Biochemist: Which surface of the nucleoside triphosphatase YtkD from Peribacillus deserti does this antibody Fv cover?

Target: MIIYKKHLYKGQGIQMEQFIDKNGCIVSFSENNQEFLARSGHVLVICIYEGKWVLTQHKIRGWEFPGGKVEEQESVRDAAEREVYEETGGVSGTLFYLGSYHVDCGGSSFYKSVFFTVLKSLETRGNYYETDGPLLVARLPENLTGDDRFSFIMKDRVIPVCMRLIDQRGLCK

Starting heavy and light chains: VH: QVQLVQSGAEVKKPGSSVKVSCKASGYTLTSNNTNWVRQAPGQGLEWMGEISARIDYAYYNEKFKAKATITADKSTSTAYMELSSLRSEDTAVYYCARLGEDFNNGFDYWGQGTTVTVSS VL: DIQMTQSPSSLSASVGDRVTITCRASQDISSYLNWYQQKPGKAPKLLIYYASSLQSGVPSRFSGSGSGTDFTFTISSLQPEDIATYFCQQSKSNDPTFGGGTKVEIK

Modelled complex:
């Protein structure tokens, strides 16, 4: 995996970080970006329940934070709430928008928005769709990139950037 | 275009119940959570609870958990709040309000309010 | 439960004056604070969200600032139609709470 850190523009302007993901795609992450958010067709939701990270066990990709595609007539925030519920049984609390990123794979591209939430409850469901349900972990491993249990979604700079934002904004308290 | 229209004022006797409706138009009820806020005469605002119509889940302020039941009907685009075992202290204006989109965690559109008066 | 303390509880000012209202949270709420205007007999109206973001259609004389625990709402030049009660509200926790309100009058 090759990670590039690009110039960050601070103040009231757009903060943007660019890097290459594990699939060789160019990723451009921007926090608090309404234009990227409006274009997002996918969501990723970083969840906590009772002090533990809530991952989902994707049947093909492995362990990852919940997420998925935004459906027709569905807001990005609404998709975030739905995906968490469907994949983990978690009922989202306040959804905190962290940022959005553009993934450019040459022949295709998409936008994805990242939210953080402290779950109100975690319900057992009869069906978790594409996943085997929630996995609660006290800590993420230090070498996430090298841990084959985790999905490639967890293995680029999006997660570390978002974790820093969550900490800087005091959202885990 | 976005509009929340509530049912009309109610005068109730102690011990009875009331069900306030909140009809949403100009947006899909499942795209934004609906919140309920009360305002007793001459008082400030108190958040009572919310409902996600998409997953049919109501979440309450602990103070009102035994008093209020919040529901939604997606087919009529209407949220409801039922107040039980009414007492004179329940006399207030009750508002429904829409949770904002994207960055906006405020309540961006409000119903006109429903006055509930409890008197013998 | 996050308590929100507004001050002053009321104020009286002349048309054209700069009006400042403060709101203090009992714990750090980052910038997850909203401001509402409620005119007599009417529902509240969202003016500002995320501490400083102006809601669509709201006049630019209204502004907000602050983060953490201390927040300020400002009307740069008070107009007659601004007679109202103003409320802050934290939206950081799953249980949002309102300040006690500030009644603004024209003298």
């Amino acid at each position: 995996m090759i990670i590039y850190k690009k110039h960050l523009y601070k103040g009231q302007g757009i903060q943007m970080e660019q890097f290459i993901d594990k699939n060789g795609c160019i990723v451009s992450f921007s926090e608090n970006n309404q234009e990227f958010l409006a274009r997002s067709g996918h969501v990723l939701v970083i969840c906590i329940y009772e002090g533990k990270w809530v991952l989902t066990q994707h049947k093909i990709r492995g362990w990852e934070f919940p997420g998925g595609k935004v459906e027709e007539q569905e807001s990005v925030r609404d998709a975030a709430e739905r995906e968490v519920y469907e994949e983990t049984g978690g009922v989202s609390g306040t959804l905190f928008y962290l940022g959005s990123y553009h993934v450019d794979c040459g022949g295709s591209s998409f936008y994805k928005s990242v939210f953080f939430t402290v779950l109100k409850s975690l319900e057992t469901r009869g069906n978790y769709y594409e996943t085997d349900g929630p996995l609660l972990v006290a800590r993420l491993p230090e070498n996430l990139t090298g841990d084959d249990r985790f999905s490639f979604i967890m293995k680029d700079r999006v997660i570390p950037v978002c974790m820093r934002l969550i900490d800087q904004r005091g959202l885990c308290k | 275009q976005v509009q929340l229209v509530q049912s009309g004022a109610e005068v109730k006797k102690p011990g009875s119940s009331v069900k306030v409706s909140c009809k949403a138009s100009g947006y899909t009820l499942t795209s934004n959570n609906t919140n309920w806020v009360r305002q007793a005469p001459g008082q400030g605002l108190e958040w009572m609870g919310e409902i996600s119509a998409r997953i049919d889940y109501a979440y309450y302020n602990e103070k009102f958990k035994a008093k209020a039941t919040i529901t939604a009907d997606k087919s009529t685009s209407t949220a409801y709040m039922e107040l039980s075992s009414l007492r004179s202290e329940d006399t207030a204006v009750y508002y429904c309000a829409r949770l904002g989109e994207d960055f906006n965690n405020g309540f961006d559109y409000w119903g006109q309010g429903t006055t509930v008066t409890v008197s013998s | 439960d996050i308590q929100m303390t507004q001050s002053p509880s009321s104020l009286s000012a002349s048309v054209g004056d700069r009006v400042t209202i403060t709101c203090r949270a009992s714990q750090d709420i980052s910038s997850y604070l909203n401001w509402y205007q409620q005119k007599p007999g009417k529902a509240p109206k969202l003016l500002i969200y995320y501490a400083s973001s102006l809601q669509s259609g709201v006049p630019s004389r209204f502004s907000g600032s602050g983060s953490g625990t201390d927040f300020t709402f400002t009307i740069s030049s008070l107009q007659p139609e601004d007679i109202a009660t103003y409320f802050c509200q934290q939206s950081k926790s799953n249980d949002p709470t309102f300040g006690g309100g500030t009644k603004v009058e024209i003298k």

Structural biologist: The heavy chain covers a helix carrying target Arg77, Glu81 and Tyr85, while the light chain lies near target Thr94, Phe96 and Leu171. Both reach target Lys120. Numbering is sequential along each chain. Every structure and binding outcome here is computed, not measured.

Biochemist: With that design as the baseline, what does leucine in place of light Asn94 do?

Structural biologist: Computed binding goes down. This CDR-L3 asparagine rests against target Gly93 and Lys120 and hydrogen-bonds to the backbone of target Thr94 and Val118. The variant has no reliable pose, but leucine's side chain cannot form such bonds, which may explain the drop.

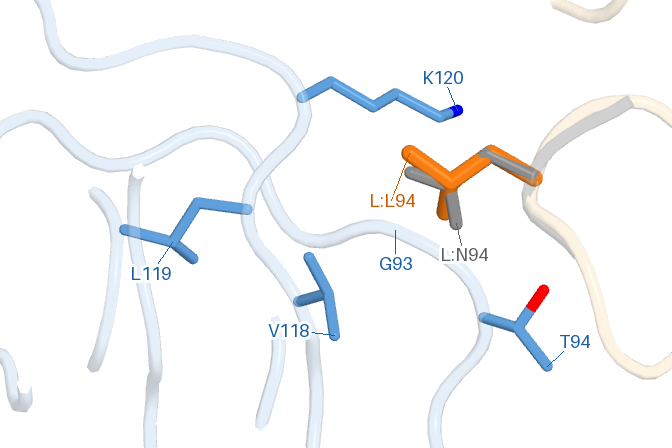
Leucine in place of light Asn94, overlaid on the baseline pose near target Thr94, Val118 and Lys120, with the old side chain gray, the new orange and target residues blue. Throughout, dashed lines are the polar contacts of just the one model drawn; the text follows the consensus of the predictions, so the two can differ.

Biochemist: And aspartate in place of heavy Ser52, in CDR-H2?

Structural biologist: It lowers computed binding. The serine hydrogen-bonds to target Glu81, so aspartate probably brings like charges together, though its placement is uncertain.

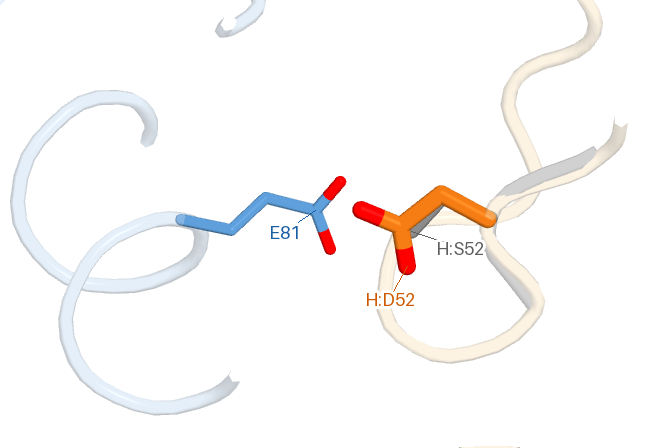
Aspartate in place of heavy Ser52, overlaid on the baseline pose beside target Glu81.

Biochemist: Tyrosine in place of light Ser93, in CDR-L3?

Structural biologist: Computed binding falls. The serine bonds to target Thr94 through its backbone, which tyrosine could also do. The ring may crowd the loop, but no dependable pose shows this.

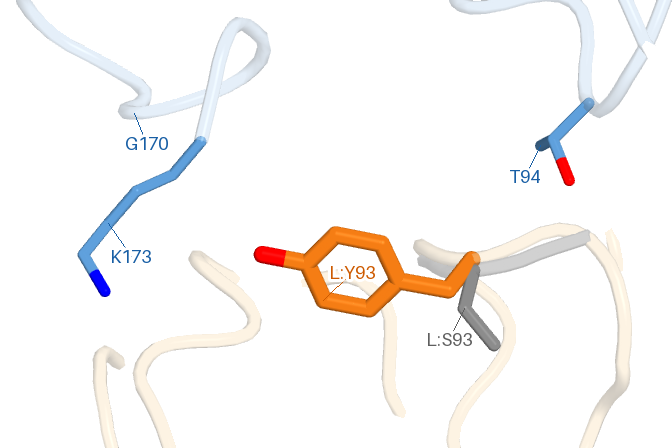
Tyrosine in place of light Ser93, overlaid on the baseline pose near target Thr94 and Gly170.

Biochemist: What about aspartate in place of heavy Asn104, in CDR-H3?

Structural biologist: Computed binding goes down. The asparagine's backbone hydrogen-bonds to target Arg77. An acid might seem suited to that neighbor, but the pose becomes uncertain and the contacts offer no explanation.

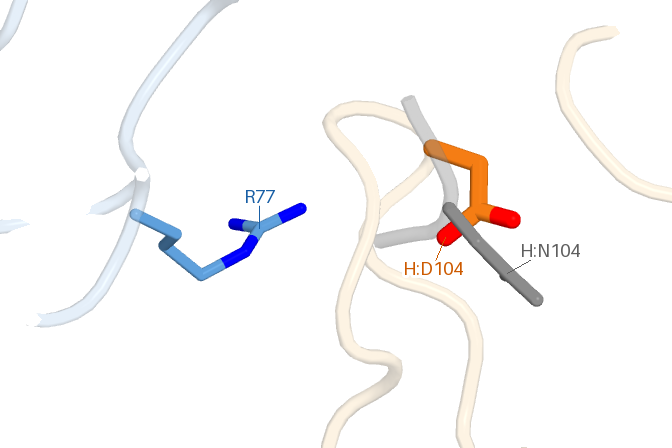
Aspartate in place of heavy Asn104, overlaid on the baseline pose beside target Arg77.

Biochemist: Glutamine in place of light Asn94?

Structural biologist: Predicted binding drops, with no trustworthy pose. Glutamine keeps the amide but is longer, perhaps too long for the bonds to the target's backbone.

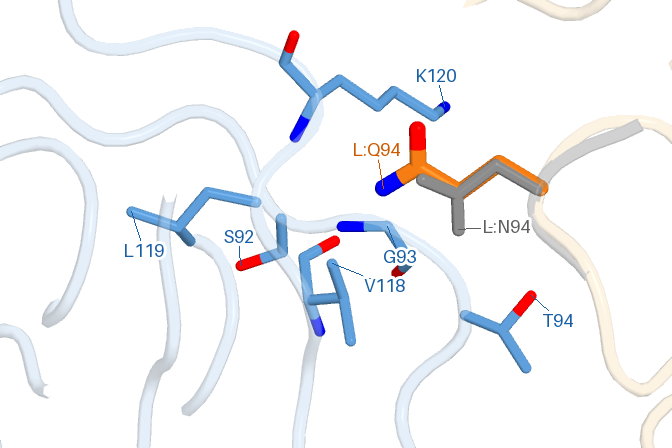
Glutamine in place of light Asn94, overlaid on the baseline pose near target Thr94, Val118 and Lys120.

Biochemist: Asparagine in place of light Ser91, in CDR-L3?

Structural biologist: Down goes computed binding. The serine only grazes target Thr94 and Phe96. Room may be limited, but the variant cannot be placed reliably.

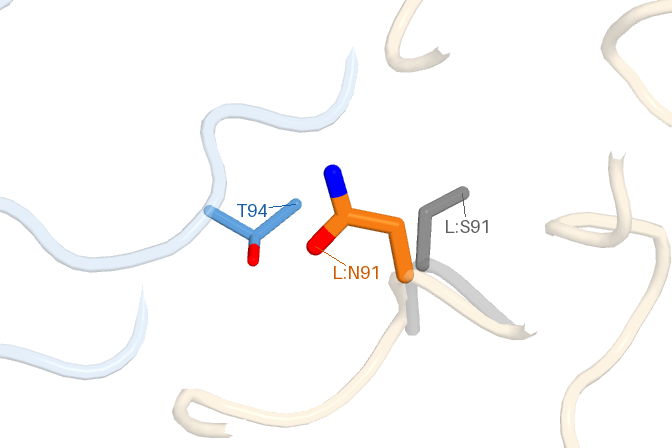
Asparagine in place of light Ser91, overlaid on the baseline pose near target Thr94.

Biochemist: How about lysine in place of heavy Ser31, with tyrosine in place of heavy Phe103?

Structural biologist: The pair lowers computed binding. The CDR-H1 serine's backbone bonds to target Ser75, and the CDR-H3 phenylalanine lies against target Asn32, Gln34 and Tyr97. The new pose is uncertain, and neither mutation can be singled out.

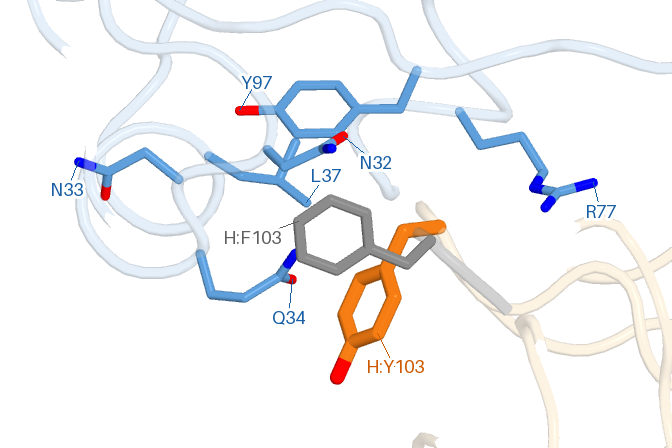
Tyrosine in place of heavy Phe103, near target Asn32, Gln34 and Tyr97.

Biochemist: Glutamine in place of light Tyr50, in CDR-L2?

Structural biologist: Computed binding goes up, making this the baseline. The tyrosine only brushes target Asn32 and Arg169, and glutamine makes no lasting contact. Shedding an underused ring may help, but the contacts do not establish why.

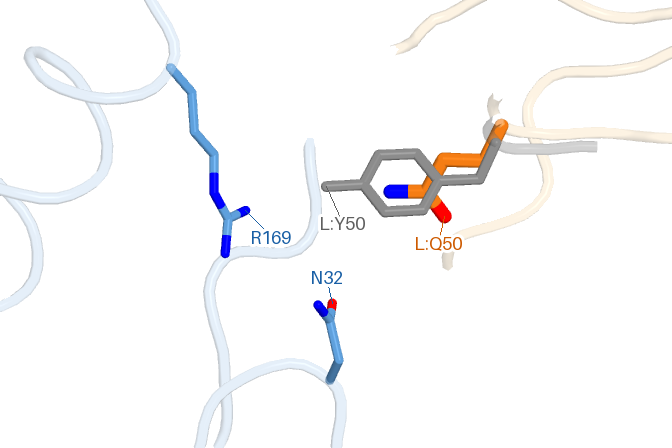
Glutamine in place of light Tyr50, near target Asn32 and Arg169.

Biochemist: Alanine in place of light Ser30, in CDR-L1?

Structural biologist: Computed binding holds about level, so serine stays. Either residue just skims target Arg169, suggesting the hydroxyl contributes little.

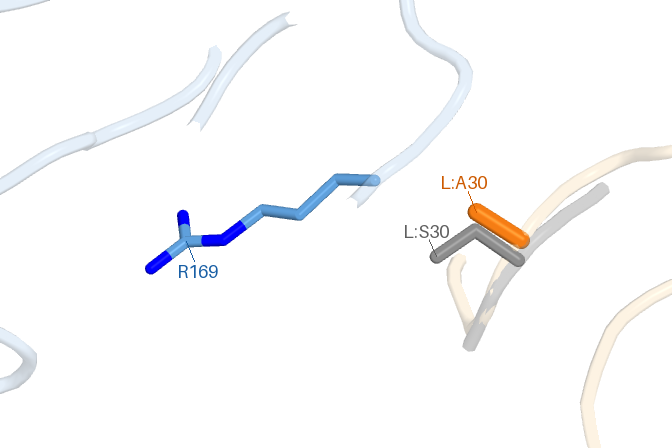
Alanine in place of light Ser30, near target Arg169.

Biochemist: What happens with isoleucine in place of heavy Ser52 and aspartate in place of light Asn94?

Structural biologist: Computed binding goes up sharply, and both join the baseline. Isoleucine lies against target Glu81, replacing serine's hydrogen bond. Aspartate loses the bond to target Val118, keeps the one to target Thr94's backbone, adds another to that threonine and forms a salt bridge with target Lys120. Heavy Glu50 gives up its own bridge to that lysine, while heavy Tyr57 settles against it.

Unlike leucine or glutamine, aspartate is both short and charged, which plausibly suits this spot. Still, this step cannot divide the credit between the mutations.

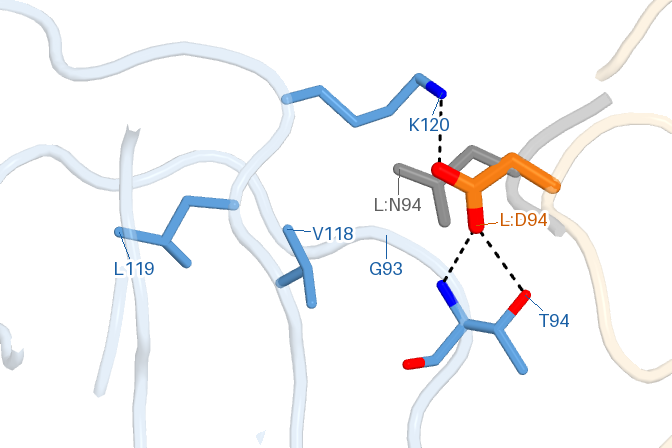
Aspartate in place of light Asn94, near target Gly93, Thr94 and Lys120.

Biochemist: Leucine in place of heavy Thr30, in CDR-H1?

Structural biologist: Computed binding hardly moves, and the baseline stands. Both residues make only glancing contact with target Asp78.

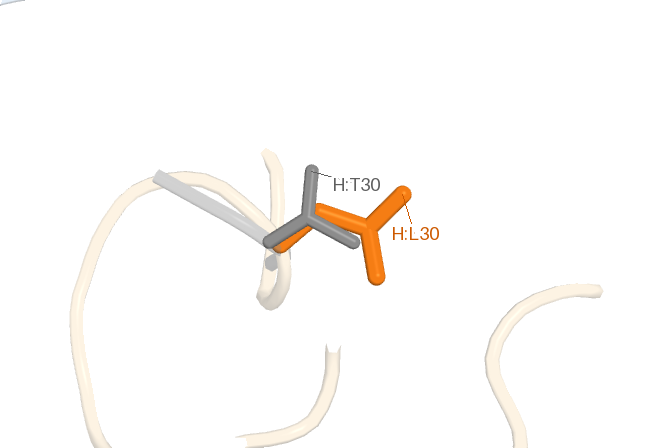
Leucine in place of heavy Thr30, with no target residue close enough to draw.

Biochemist: In CDR-H2, valine in place of heavy Ile55, with arginine in place of heavy Tyr59?

Structural biologist: Computed binding goes down steeply. Isoleucine spans target Tyr85 and Val91, whereas the shorter valine reaches only Tyr85. Arginine replaces tyrosine's packing against target Lys120 with a nearby like charge. Either could hurt.

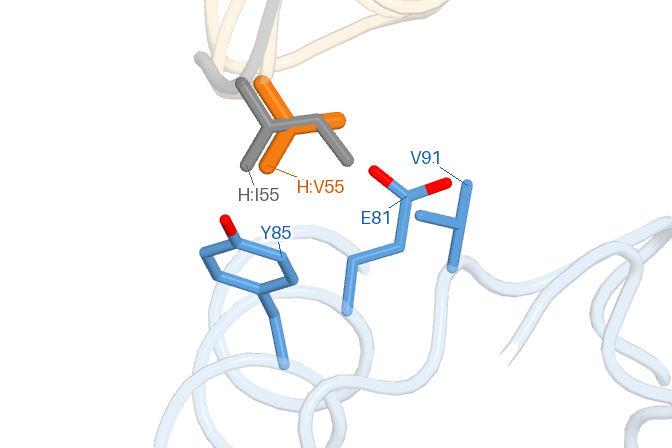
Valine in place of heavy Ile55, near target Tyr85 and Val91.

Biochemist: And phenylalanine in place of heavy Ile55, with glutamate in place of heavy Tyr59?

Structural biologist: There is a large fall in computed binding. Glutamate forms a salt bridge with target Lys120, as does heavy Glu50, but tyrosine's packing is gone and heavy Arg54 loses a bridge to target Glu81. Phenylalanine also misses target Val91. Shape may matter more than charge pairing here, though the effects are entangled.

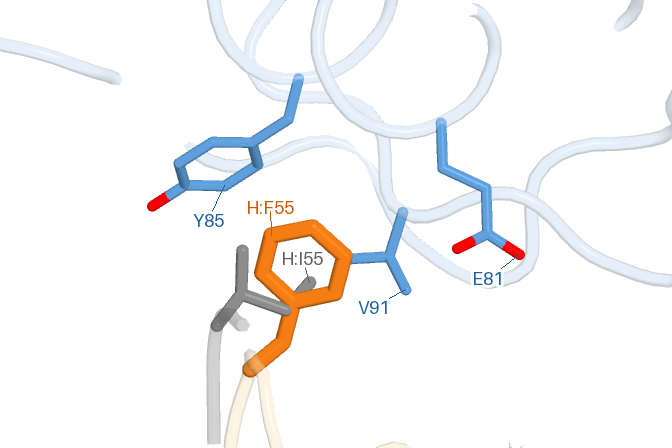
Phenylalanine in place of heavy Ile55, near target Tyr85 and Val91.

Biochemist: Glutamate in place of heavy Tyr59, with tryptophan in place of heavy Leu99?

Structural biologist: Computed binding plunges, and no reliable pose emerges. The ring against target Lys120 is removed, and tryptophan adds bulk in CDR-H3 where leucine just reaches target Arg77. Either might be responsible.

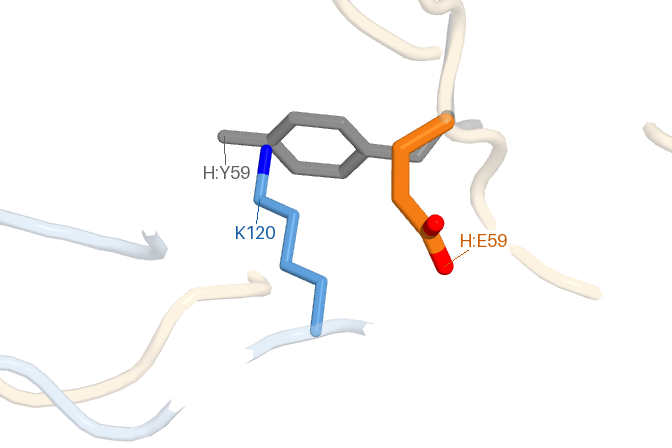
Glutamate in place of heavy Tyr59, beside target Lys120.

Biochemist: Arginine in place of heavy Leu29, in CDR-H1?

Structural biologist: Computed binding rises, and this becomes the baseline. Leucine has no steady contact, while the longer, polar arginine lies against target Gln73. Heavy Asn32, Asn33 and Glu101 gain hydrogen bonds to target Asp78, Glu81 and Arg77, respectively. Heavy Arg54 loses its bridge to Asp78, and heavy Gly100 and Asn105 their bonds to Arg77. The benefit may come partly from this resettling.

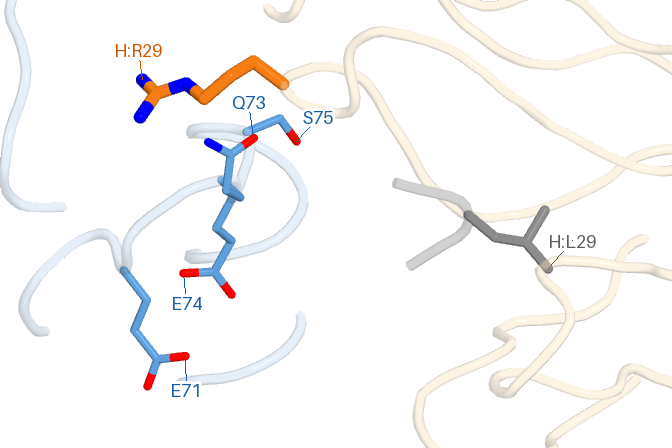
Arginine in place of heavy Leu29, near target Gln73 and Glu74, with the old binder overlaid on the new pose.

Biochemist: Glutamine in place of heavy Leu99?

Structural biologist: Computed binding is essentially unchanged, so leucine stays. Both now rest against target Arg77, and glutamine adds a hydrogen bond. Heavy Arg54 gains salt bridges, but heavy Tyr57 leaves target Lys120 and light Tyr49 loses its bond to target Gln34, so the changes may cancel.

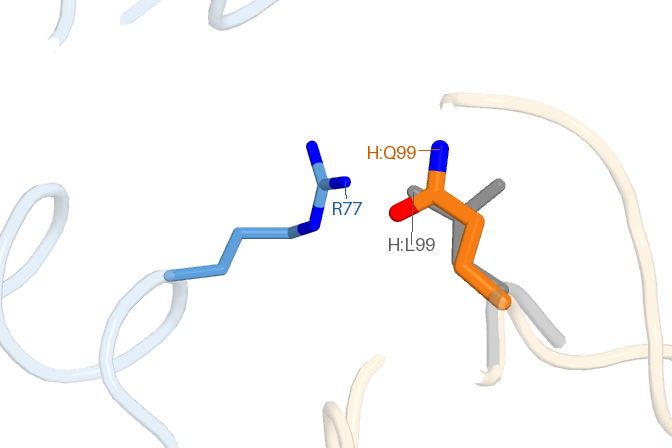
Glutamine in place of heavy Leu99, beside target Arg77.

Biochemist: Which design comes out best?

Structural biologist: The one with heavy Arg29 and Ile52 and light Gln50 and Asp94. Its interface is confidently modelled, and its computed binding is far above the start.

Its sequences are: VH: QVQLVQSGAEVKKPGSSVKVSCKASGYTRTSNNTNWVRQAPGQGLEWMGEIIARIDYAYYNEKFKAKATITADKSTSTAYMELSSLRSEDTAVYYCARLGEDFNNGFDYWGQGTTVTVSS VL: DIQMTQSPSSLSASVGDRVTITCRASQDISSYLNWYQQKPGKAPKLLIYQASSLQSGVPSRFSGSGSGTDFTFTISSLQPEDIATYFCQQSKSDDPTFGGGTKVEIK

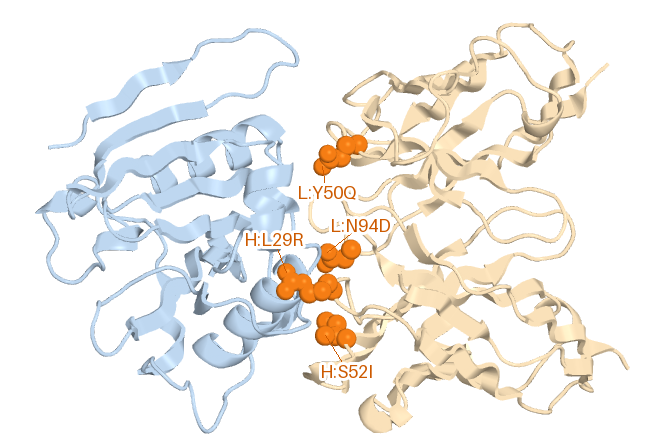
The whole final complex, with the target pale blue, the binder pale orange and side chains that differ from the start as orange spheres.

Biochemist: So what does this target want from a binder?

Structural biologist: The predictions favor a short acid at light 94, facing target Thr94 and Lys120, together with isoleucine at heavy 52 against target Glu81. They also favor arginine at heavy 29 and glutamine over tyrosine at light 50.

Hydrophobic and aromatic side chains carry much of the modelled interface: heavy Ile55 on target Tyr85 and Val91, heavy Tyr57 and Tyr59 on target Lys120, heavy Phe103 on target Leu37 and Tyr97, and light Tyr32 on target Phe96 and Leu171. The CDR-H3 backbone holds target Arg77.

They argue against acids at heavy 52 or 104, leucine or glutamine at light 94, and the bulkier residues tried at light 91 and 93. Replacing heavy Ile55 or Tyr59 also looks risky, though that evidence comes only from paired mutations. An extra salt bridge or hydrogen bond does not guarantee higher computed binding.